# Sequential redesign of a helical minibinder against a CENP-V/GFA domain

## The target and its site

The target is a CENP-V/GFA domain-containing protein from the fungal order Venturiales, a member of a family whose zinc-binding folds are rich in cysteine. The sequence used here may be one domain of a longer chain.

Target sequence: MPESKTYTGGCHCGANKFSIPISPPLDSPEQNLMNCNCSICARNGYIFIFTSEDAFDWKSGGFSSMTEYKFKTGKFKHYFCPTCGTSVCVNAEGMGVGLNVRTIDDIDVGSLKITKTYDGKSI

The site is mixed in character. Strand residues F48, F50, V90, A92 and Y118 join F76 in offering an apolar, largely aromatic surface. Beside it runs the stretch N37 to C41, where cysteines alternate with polar groups. The loops around K72, T73 and K75, and around G120 and K121, add charge and exposed backbone.

The binder is a 67-residue minibinder of three helices.

Starting design: SEEERRRRLLEEAFLFFFLFGEFSGEADREVMREILEEMKEEAERSGDEEFQRKARIMERWFEEYVQ

Predicted starting complex, target first:
């Protein structure tokens, strides 16, 4: 069974905070950290891990407390805190959630290995 | 493992639908078709009800977006 680790994170102001189990852990060589240079990712600095909506244990706020921006004909929903502007995640209607690892507490994002980089401008 | 294969397929579907619409072309549609077919095969093989539901969502999205 793959190893699991529980992380906390949230927006900068704390209005939207969560606890979430992630398997494999963020620093595992088997974890798939993803980014792309498409316009919304470039503007928001998204680095994704794939998870599910029901994996979040919201300690404050949550999906209903964040602002939702629909794109890709409404199938993708970008969530950000209306108070501090932190870009938290993208929910792909029923398929899963791309969590912005930059919102996770107590990790050195710069030391993480991005295993998938997508060039949205040249494909 | 089968669980890792299903997770990988969901990740691929997420990223390709995320990127689709900025790169429309026959090659992009063929990649999405291949991902859909792999998801349908895995849904039949595994008997995993949650994955089967997601495969049906992917099929609907493909019919709507990636002809």
């Amino acid at each position: 069974m793959p190893e699991s680790k529980t992380y906390t994170g949230g927006c900068h102001c704390g209005a939207n905070k969560f606890s979430i189990p992630i398997s494999p852990p963020l620093d595992s060589p088997e974890q798939n950290l993803m980014n792309c240079n498409c316009s919304i990712c470039a503007r928001n600095g998204y680095i994704f891990i794939f998870t599910s909506e029901d994996a979040f244990d919201w300690k404050s706020g949550g999906f209903s407390s964040m602002t939702e921006y629909k794109f890709k004909t409404g199938k993708f929903k970008h969530y950000f805190c209306p108070t501090c502007g932190t870009s938290v995640c993208v929910n792909a209607e029923g398929m899963g959630v791309g969590l912005n690892v930059r919102t996770i507490d107590d990790i050195d994002v710069g030391s993480l290995k991005i295993t998938k980089t997508y060039d949205g401008k040249s494909i | 493992s089968e669980e890792e294969r299903r997770r990988r397929l969901l990740e691929e579907a997420f990223l390709f639908f995320f990127l689709f619409g900025e790169f429309s072309g026959e090659a992009d549609r063929e990649v999405m078709r291949e991902i859909l077919e792999e998801m349908k095969e895995e849904a039949e093989r595994s008997g995993d009800e949650e994955f089967q539901r997601k495969a049906r969502i992917m099929e609907r999205w493909f019919e709507e977006y990636v002809q």

Its helix 1 supplies most of the contacts, with L10, F14, L15 and F18 against the apolar surface. Helix 3 adds I57 and W61 around target M95. No measured affinities underlie the outcomes below; structures and binding verdicts alike are computed predictions. Each mutant is compared with the current lead, the best design up to that point.

## L19->Q + G21->Q

Both changes lie on helix 1. In the starting design, L19 rests against target C36, C38 and Y118, while G21, having no side chain, only grazes K72.

This mutant is predicted to bind better, and both changes carry forward into the current lead. Q19 keeps C36 and Y118 and adds a side-chain hydrogen bond to the backbone of Y118. Q21 hydrogen-bonds to T73 and also touches F76. Two hydrogen bonds from the binder's own backbone to K72 disappear, so the likely gain is polar side chains meeting polar partners.

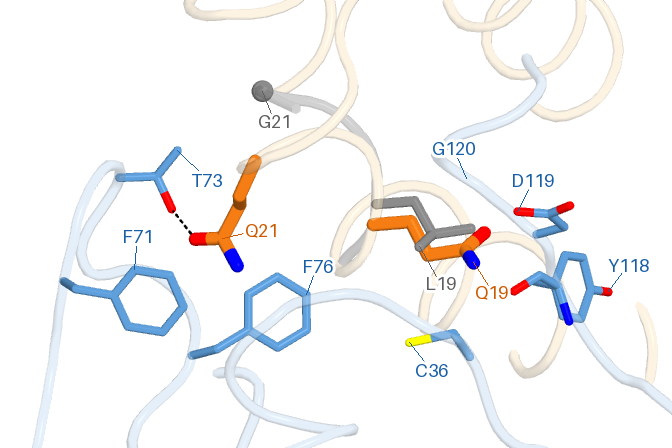
L19->Q and G21->Q in close-up, with the old side chains gray, the new ones orange, and target residues including C36, T73, F76 and Y118 blue. The close-ups each come from a single predicted structure, whose polar contacts are dashed; the description keeps to bonds found in a majority of the models.

## L15->F + F16->Y

L15 contacts M34, C36 and Y118 of the target, and its neighbor F16 leans on Y118. The mutant enlarges the first side chain and gives the second a hydroxyl.

The modelled interface is essentially unchanged in quality, and the current lead stays. F15 reaches F48, F50 and G98 but leaves C36; Y16 adds I123. Meanwhile F18 loses C38 and I40. Apolar contacts gained and lost may simply offset one another.

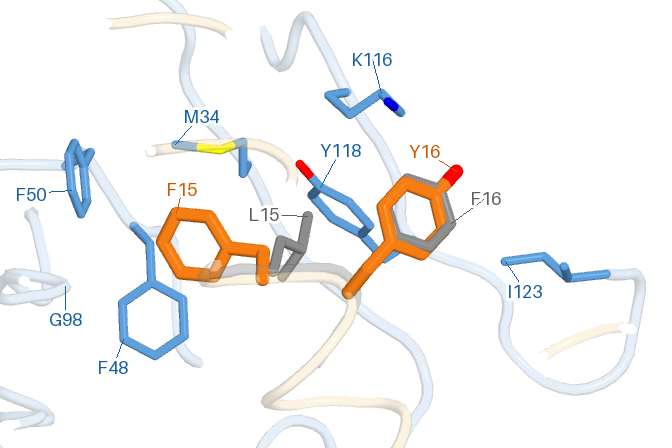
L15->F and F16->Y in close-up, with target residues including M34, F48, F50, Y118 and I123.

## E11->I + E22->N

E11 hydrogen-bonds to target N32 and lies along F50. At the far end of helix 1, E22 touches C38 and S39 and hydrogen-bonds to both the side chain and the backbone of S39.

The mutant is computed to be unfavorable, so neither change is kept. I11 still covers N32 and F50 and gains M34, whereas N22 touches only F71. Asparagine is shorter than glutamate, and the loss of both S39 hydrogen bonds is a plausible cause, though the pair cannot be separated here.

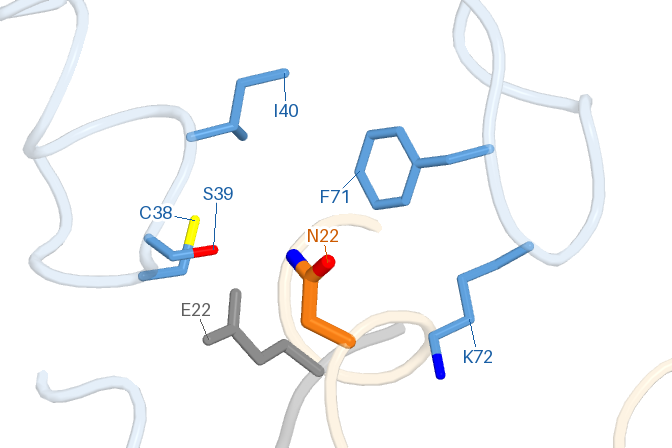
E22->N in close-up, with target residues including C38, S39 and F71.

## F14->V + Q21->F

F14 sits over F50, F76, A92, V97 and G98 of the target. Q21 holds its hydrogen bond to T73 and touches F76. Here the first side chain shrinks and the second becomes aromatic.

Binding is predicted to be worse, and the current lead is unchanged. V14 keeps F50 and F76 and meets M95, but loses A92, V97 and G98. F21 touches T73 and K75 without any hydrogen bond. Lost apolar coverage and a lost polar contact may both contribute.

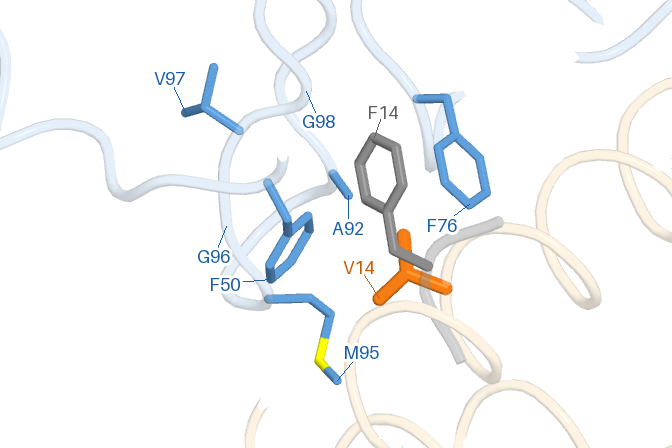
F14->V in close-up, with target residues including F50, F76, A92, M95 and V97.

## F14->Q + Q19->L

This mutant puts a polar side chain at F14, amid the same apolar residues, and returns position 19 to the leucine of the starting design. In the current lead, Q19 contacts C36 and Y118 and hydrogen-bonds to the backbone of Y118.

The modelled interface deteriorates, and both changes are dropped. Q14 retains F50 and gains M95, including a hydrogen bond to its backbone. L19 touches more residues than Q19 did, among them C38, G120 and I123, but forms no hydrogen bond. Extra contacts evidently do not guarantee a better prediction; which change costs more is unresolved.

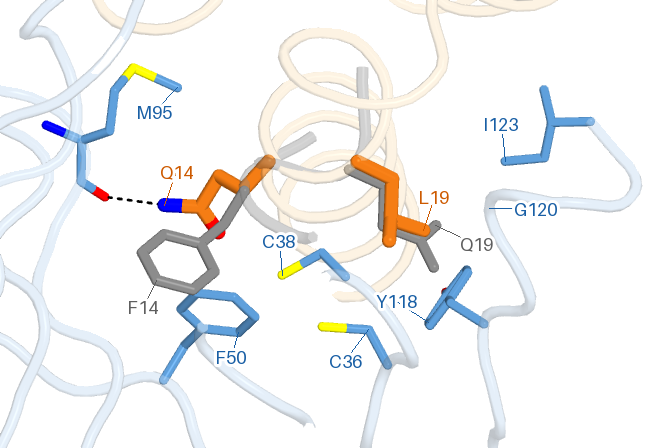
F14->Q and Q19->L in close-up, with target residues including C36, F50, M95, Y118 and I123.

## E12->D + F16->Y

E12 forms a salt bridge with target K116, and F16 lies against Y118. The first change shortens an acid while keeping its charge; the second is the tyrosine already seen beside F15.

This mutant is predicted to bind better and becomes the current lead, with both changes carried forward. D12 keeps the salt bridge and adds a hydrogen bond to Y118, while Y16 still rests on Y118. Nearby, Q19 now hydrogen-bonds to N37. The extra polar contacts offer a reasonable explanation, but the two changes are not isolated.

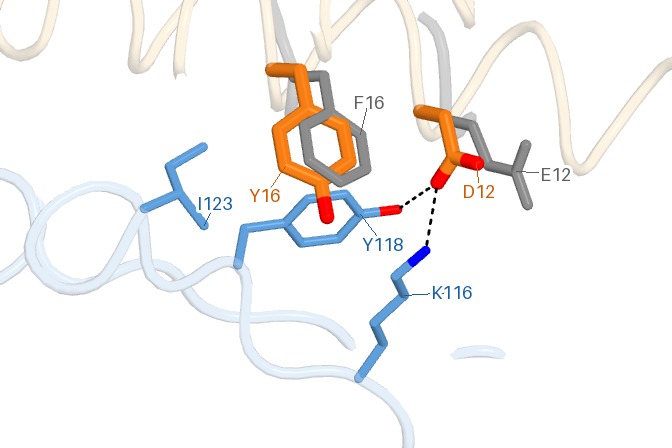
E12->D and F16->Y in close-up, with target residues K116, Y118 and I123.

## R8->M + F18->R

R8 makes only slight contact with N32. F18, by contrast, is deeply involved: it touches C36, C38, I40, C41, F76 and H78.

The mutant is computed to be unfavorable, and the current lead stands. M8 meets N32 as lightly as the arginine did. R18 keeps only F76, so the probable problem is a long, charged side chain that does not replace the phenylalanine's apolar contacts.

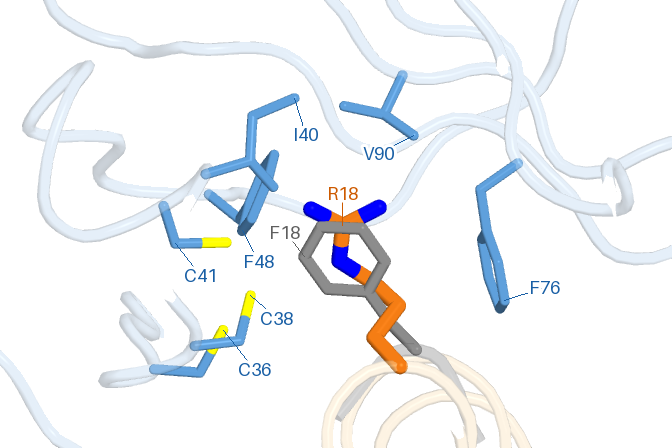
F18->R in close-up, with target residues including C36, C38, I40, C41 and F76.

## F18->H + D28->L

Position 18 changes again, this time to a smaller aromatic ring that can hydrogen-bond. On helix 2, D28 sits against target I123, an acid beside an apolar side chain, and is replaced by leucine.

The modelled interface improves by a large margin, and both changes enter the current lead. H18 gives up the cysteines and I40, but holds F76 and H78 and hydrogen-bonds to H78. L28 still touches I123, which Y16 now reaches too. Better-matched polarity at both positions may account for the gain, in shares that remain unknown.

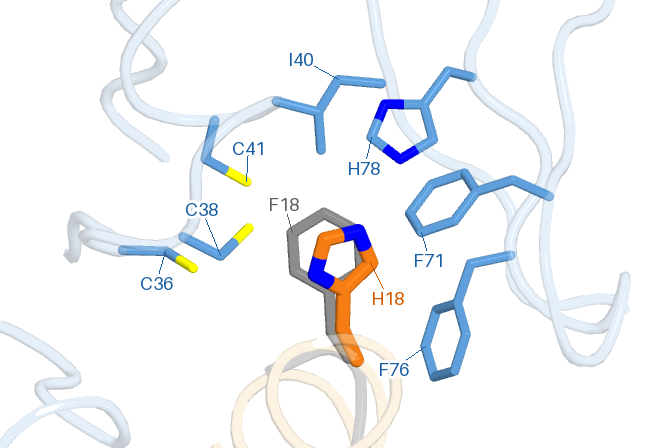
F18->H in close-up, with target residues including C36, I40, F76 and H78.

## Q19->F + R53->K

In the current lead, Q19 touches C36 and Y118 and hydrogen-bonds to N37 and to the backbone of Y118 and G120. R53, on helix 3, hydrogen-bonds to the backbone of G94.

The mutant is predicted to bind far worse, and neither change survives. F19 covers C36, C38, Y118, D119 and G120, yet has none of the glutamine's hydrogen bonds. K53 makes no steady contact. The lost polar contacts at position 19 are a likely factor, though R53 changes at the same time.

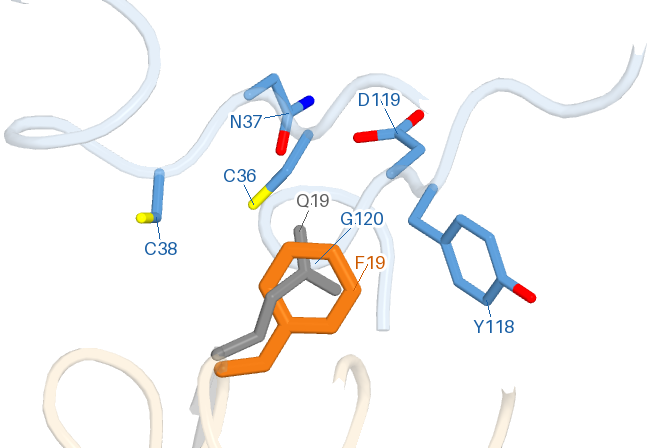
Q19->F in close-up, with target residues including C36, N37, Y118 and G120.

## F17->M + K54->Q

F17 rests on target F76. K54, on helix 3, touches M95 and hydrogen-bonds to its backbone.

The prediction barely moves, and the current lead is retained. M17 still covers F76, and Q54 reproduces both of the lysine's contacts. R53 loses its hydrogen bond to G94 and E64 its salt bridge with K75, without visible cost. Preserved contacts at the changed positions fit the neutral result.

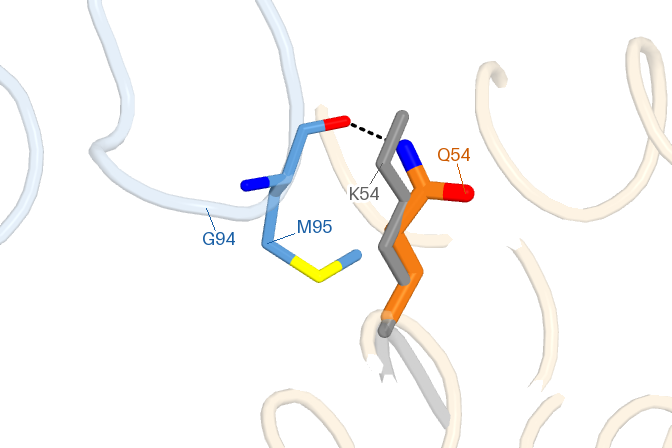
K54->Q in close-up, with target residues G94 and M95.

## Q19->M + K54->L

Both positions have been changed before, now with flexible apolar side chains. Q19 brings its hydrogen bonds to N37, Y118 and G120; K54 brings its bond to the backbone of M95.

The mutant is predicted to bind worse and is set aside. M19 touches only Y118 and G120, and L54 touches M95; neither hydrogen-bonds to the target. The shared loss of polar contacts is the simplest reading, without a way to divide it.

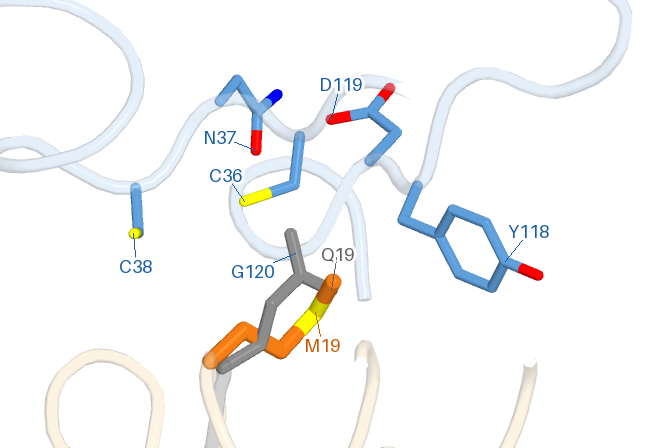
Q19->M in close-up, with target residues including C36, N37, Y118 and G120.

## Q21->Y + E22->V

Q21 touches F71, K72, T73 and F76 and hydrogen-bonds to T73. Next to it, E22 holds S39 through two hydrogen bonds and also contacts C38.

Binding is predicted to be far worse, and the current lead remains. The model does not place this mutant on the target with any confidence, so its new contacts cannot be read. Valine cannot form the glutamate's side-chain hydrogen bonds, which may matter, but the size of the drop is not explained.

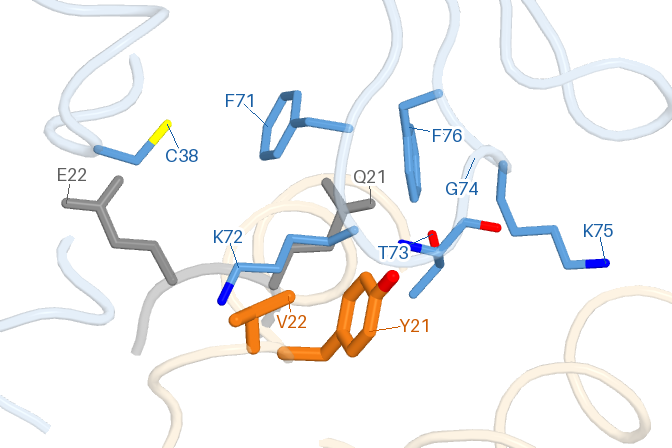
Q21->Y and E22->V in close-up, laid onto the earlier design's pose, with target residues including C38, F71, T73 and F76.

## F14->A + L15->M

F14 now spans F50, F76, V90, A92, V97 and G98, and alanine removes nearly all of that side chain. L15, touching C36, F48 and Y118, becomes methionine.

The mutant is computed to be neither clearly favorable nor unfavorable, and the current lead stays. A14 touches only F50; M15 exchanges C36 for M34. So large a loss of contact would suggest a penalty, and the contacts do not explain why none appears.

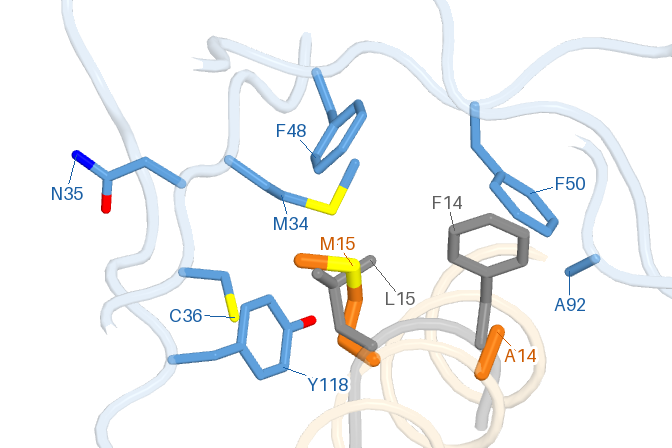
F14->A and L15->M in close-up, with target residues including M34, C36, F48, F50 and Y118.

## L10->S + E11->V

L10 lies on target F50. E11 hydrogen-bonds to N32 and touches M34 and F50.

Predicted binding is about level with the current lead, which is kept. S10 has only a marginal contact with M95, and V11 touches M34, F50 and Y118 without a hydrogen bond. Neighboring L15 moves onto F50, which may partly compensate.

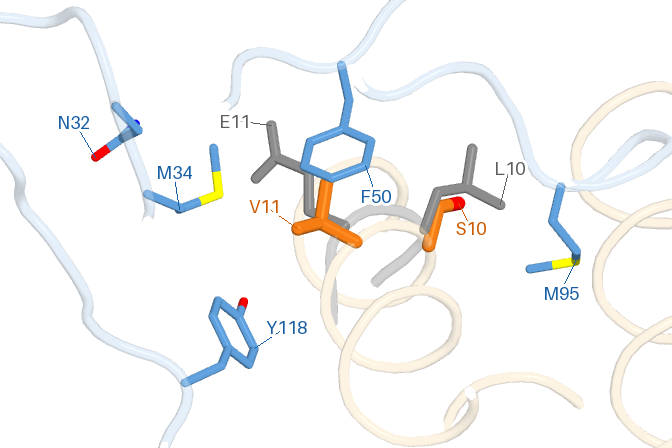
L10->S and E11->V in close-up, with target residues including N32, M34, F50 and Y118.

## R7->M + R53->H

Each arginine makes a side-chain hydrogen bond to target backbone, R7 at F50 and R53 at G94.

The modelled interface neither improves nor deteriorates appreciably, and no change is adopted. M7 lies against the F50 side chain instead, while H53 has no steady contact. The apolar contact at F50 may offset some of what is lost.

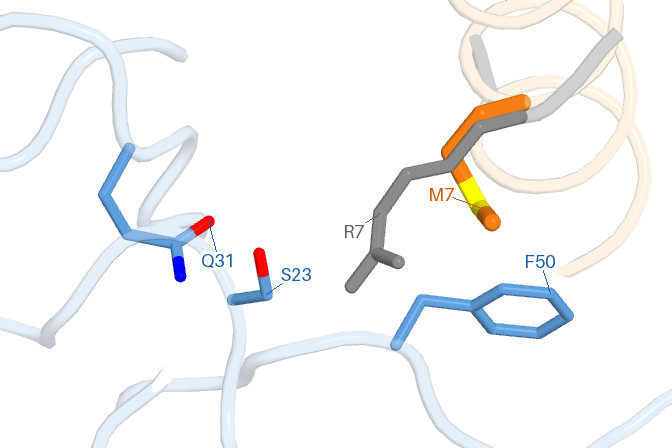
R7->M in close-up, with target residues S23, Q31 and F50.

## R7->H + Q19->F

R7 again starts from its hydrogen bond to the backbone of F50, and Q19 from its bonds to N37, Y118 and G120. Phenylalanine returns at position 19 with a different partner.

The mutant is predicted to bind far worse, leaving the current lead in place. H7 touches F50. F19 again covers C36, C38, Y118, D119 and G120 without hydrogen bonds. Because the same substitution accompanies a large drop twice, it is the stronger suspect, though it is never tested alone.

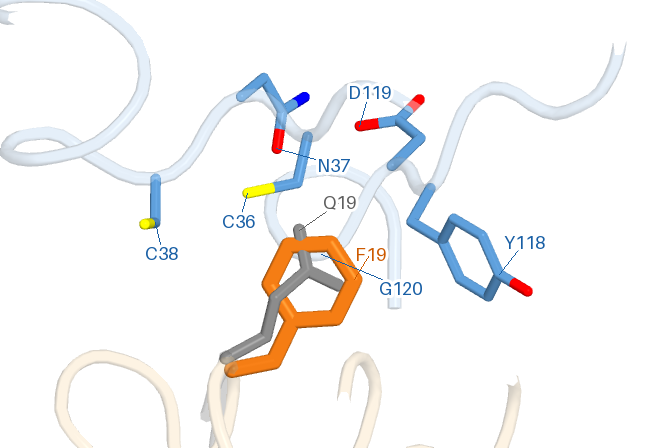
Q19->F in close-up, with target residues including C36, N37, Y118 and G120.

## The final design

The best design is the lead established by F18->H + D28->L. Relative to the start it carries L19->Q, G21->Q, E12->D, F16->Y, F18->H and D28->L, and it is predicted to bind far better.

Final sequence: SEEERRRRLLEDAFLYFHQFQEFSGEALREVMREILEEMKEEAERSGDEEFQRKARIMERWFEEYVQ

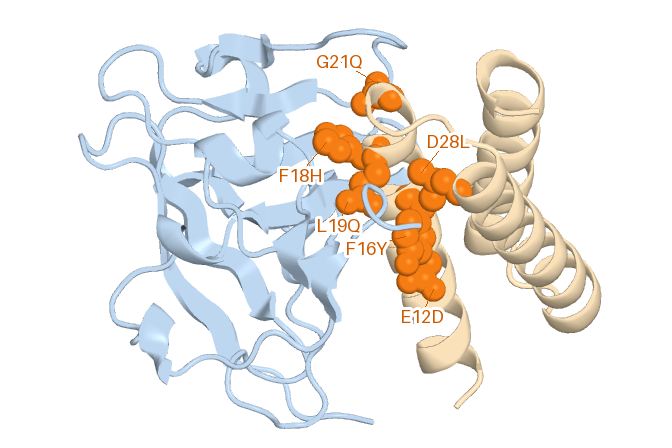
The whole final complex, with the target pale blue, the binder pale orange, and the side chains that differ from the start shown as orange spheres.

## What this target wants from a binder

The predictions favor a helix 1 that matches polarity as well as shape. Position 19 is the clearest case: glutamine satisfies N37 and the backbone of Y118 and G120, while leucine, methionine and phenylalanine all appear in weaker mutants, always with a second change. Position 21 favors glutamine near T73, and position 22 glutamate at S39; their replacements fare worse, again only in combination.

At position 18, histidine beside F76 and H78 belongs to the largest gain, whereas arginine accompanies a loss. An acid at position 12 suits K116, with aspartate also reaching Y118. Tyrosine at 16 is compatible with Y118 and I123, and leucine at 28 gives I123 an apolar partner.

Other positions look more forgiving. Changes at 10, 15, 17 and 53 all occur in neutral mutants, as do some at 7, 11 and 54. F14 makes broad apolar contacts, yet its evidence is mixed: valine and glutamine appear in weaker mutants, alanine in a neutral one. Above all, the predictions advise against trading hydrogen bonds near N37, S39 and Y118 for apolar bulk, even when that bulk touches more of the target.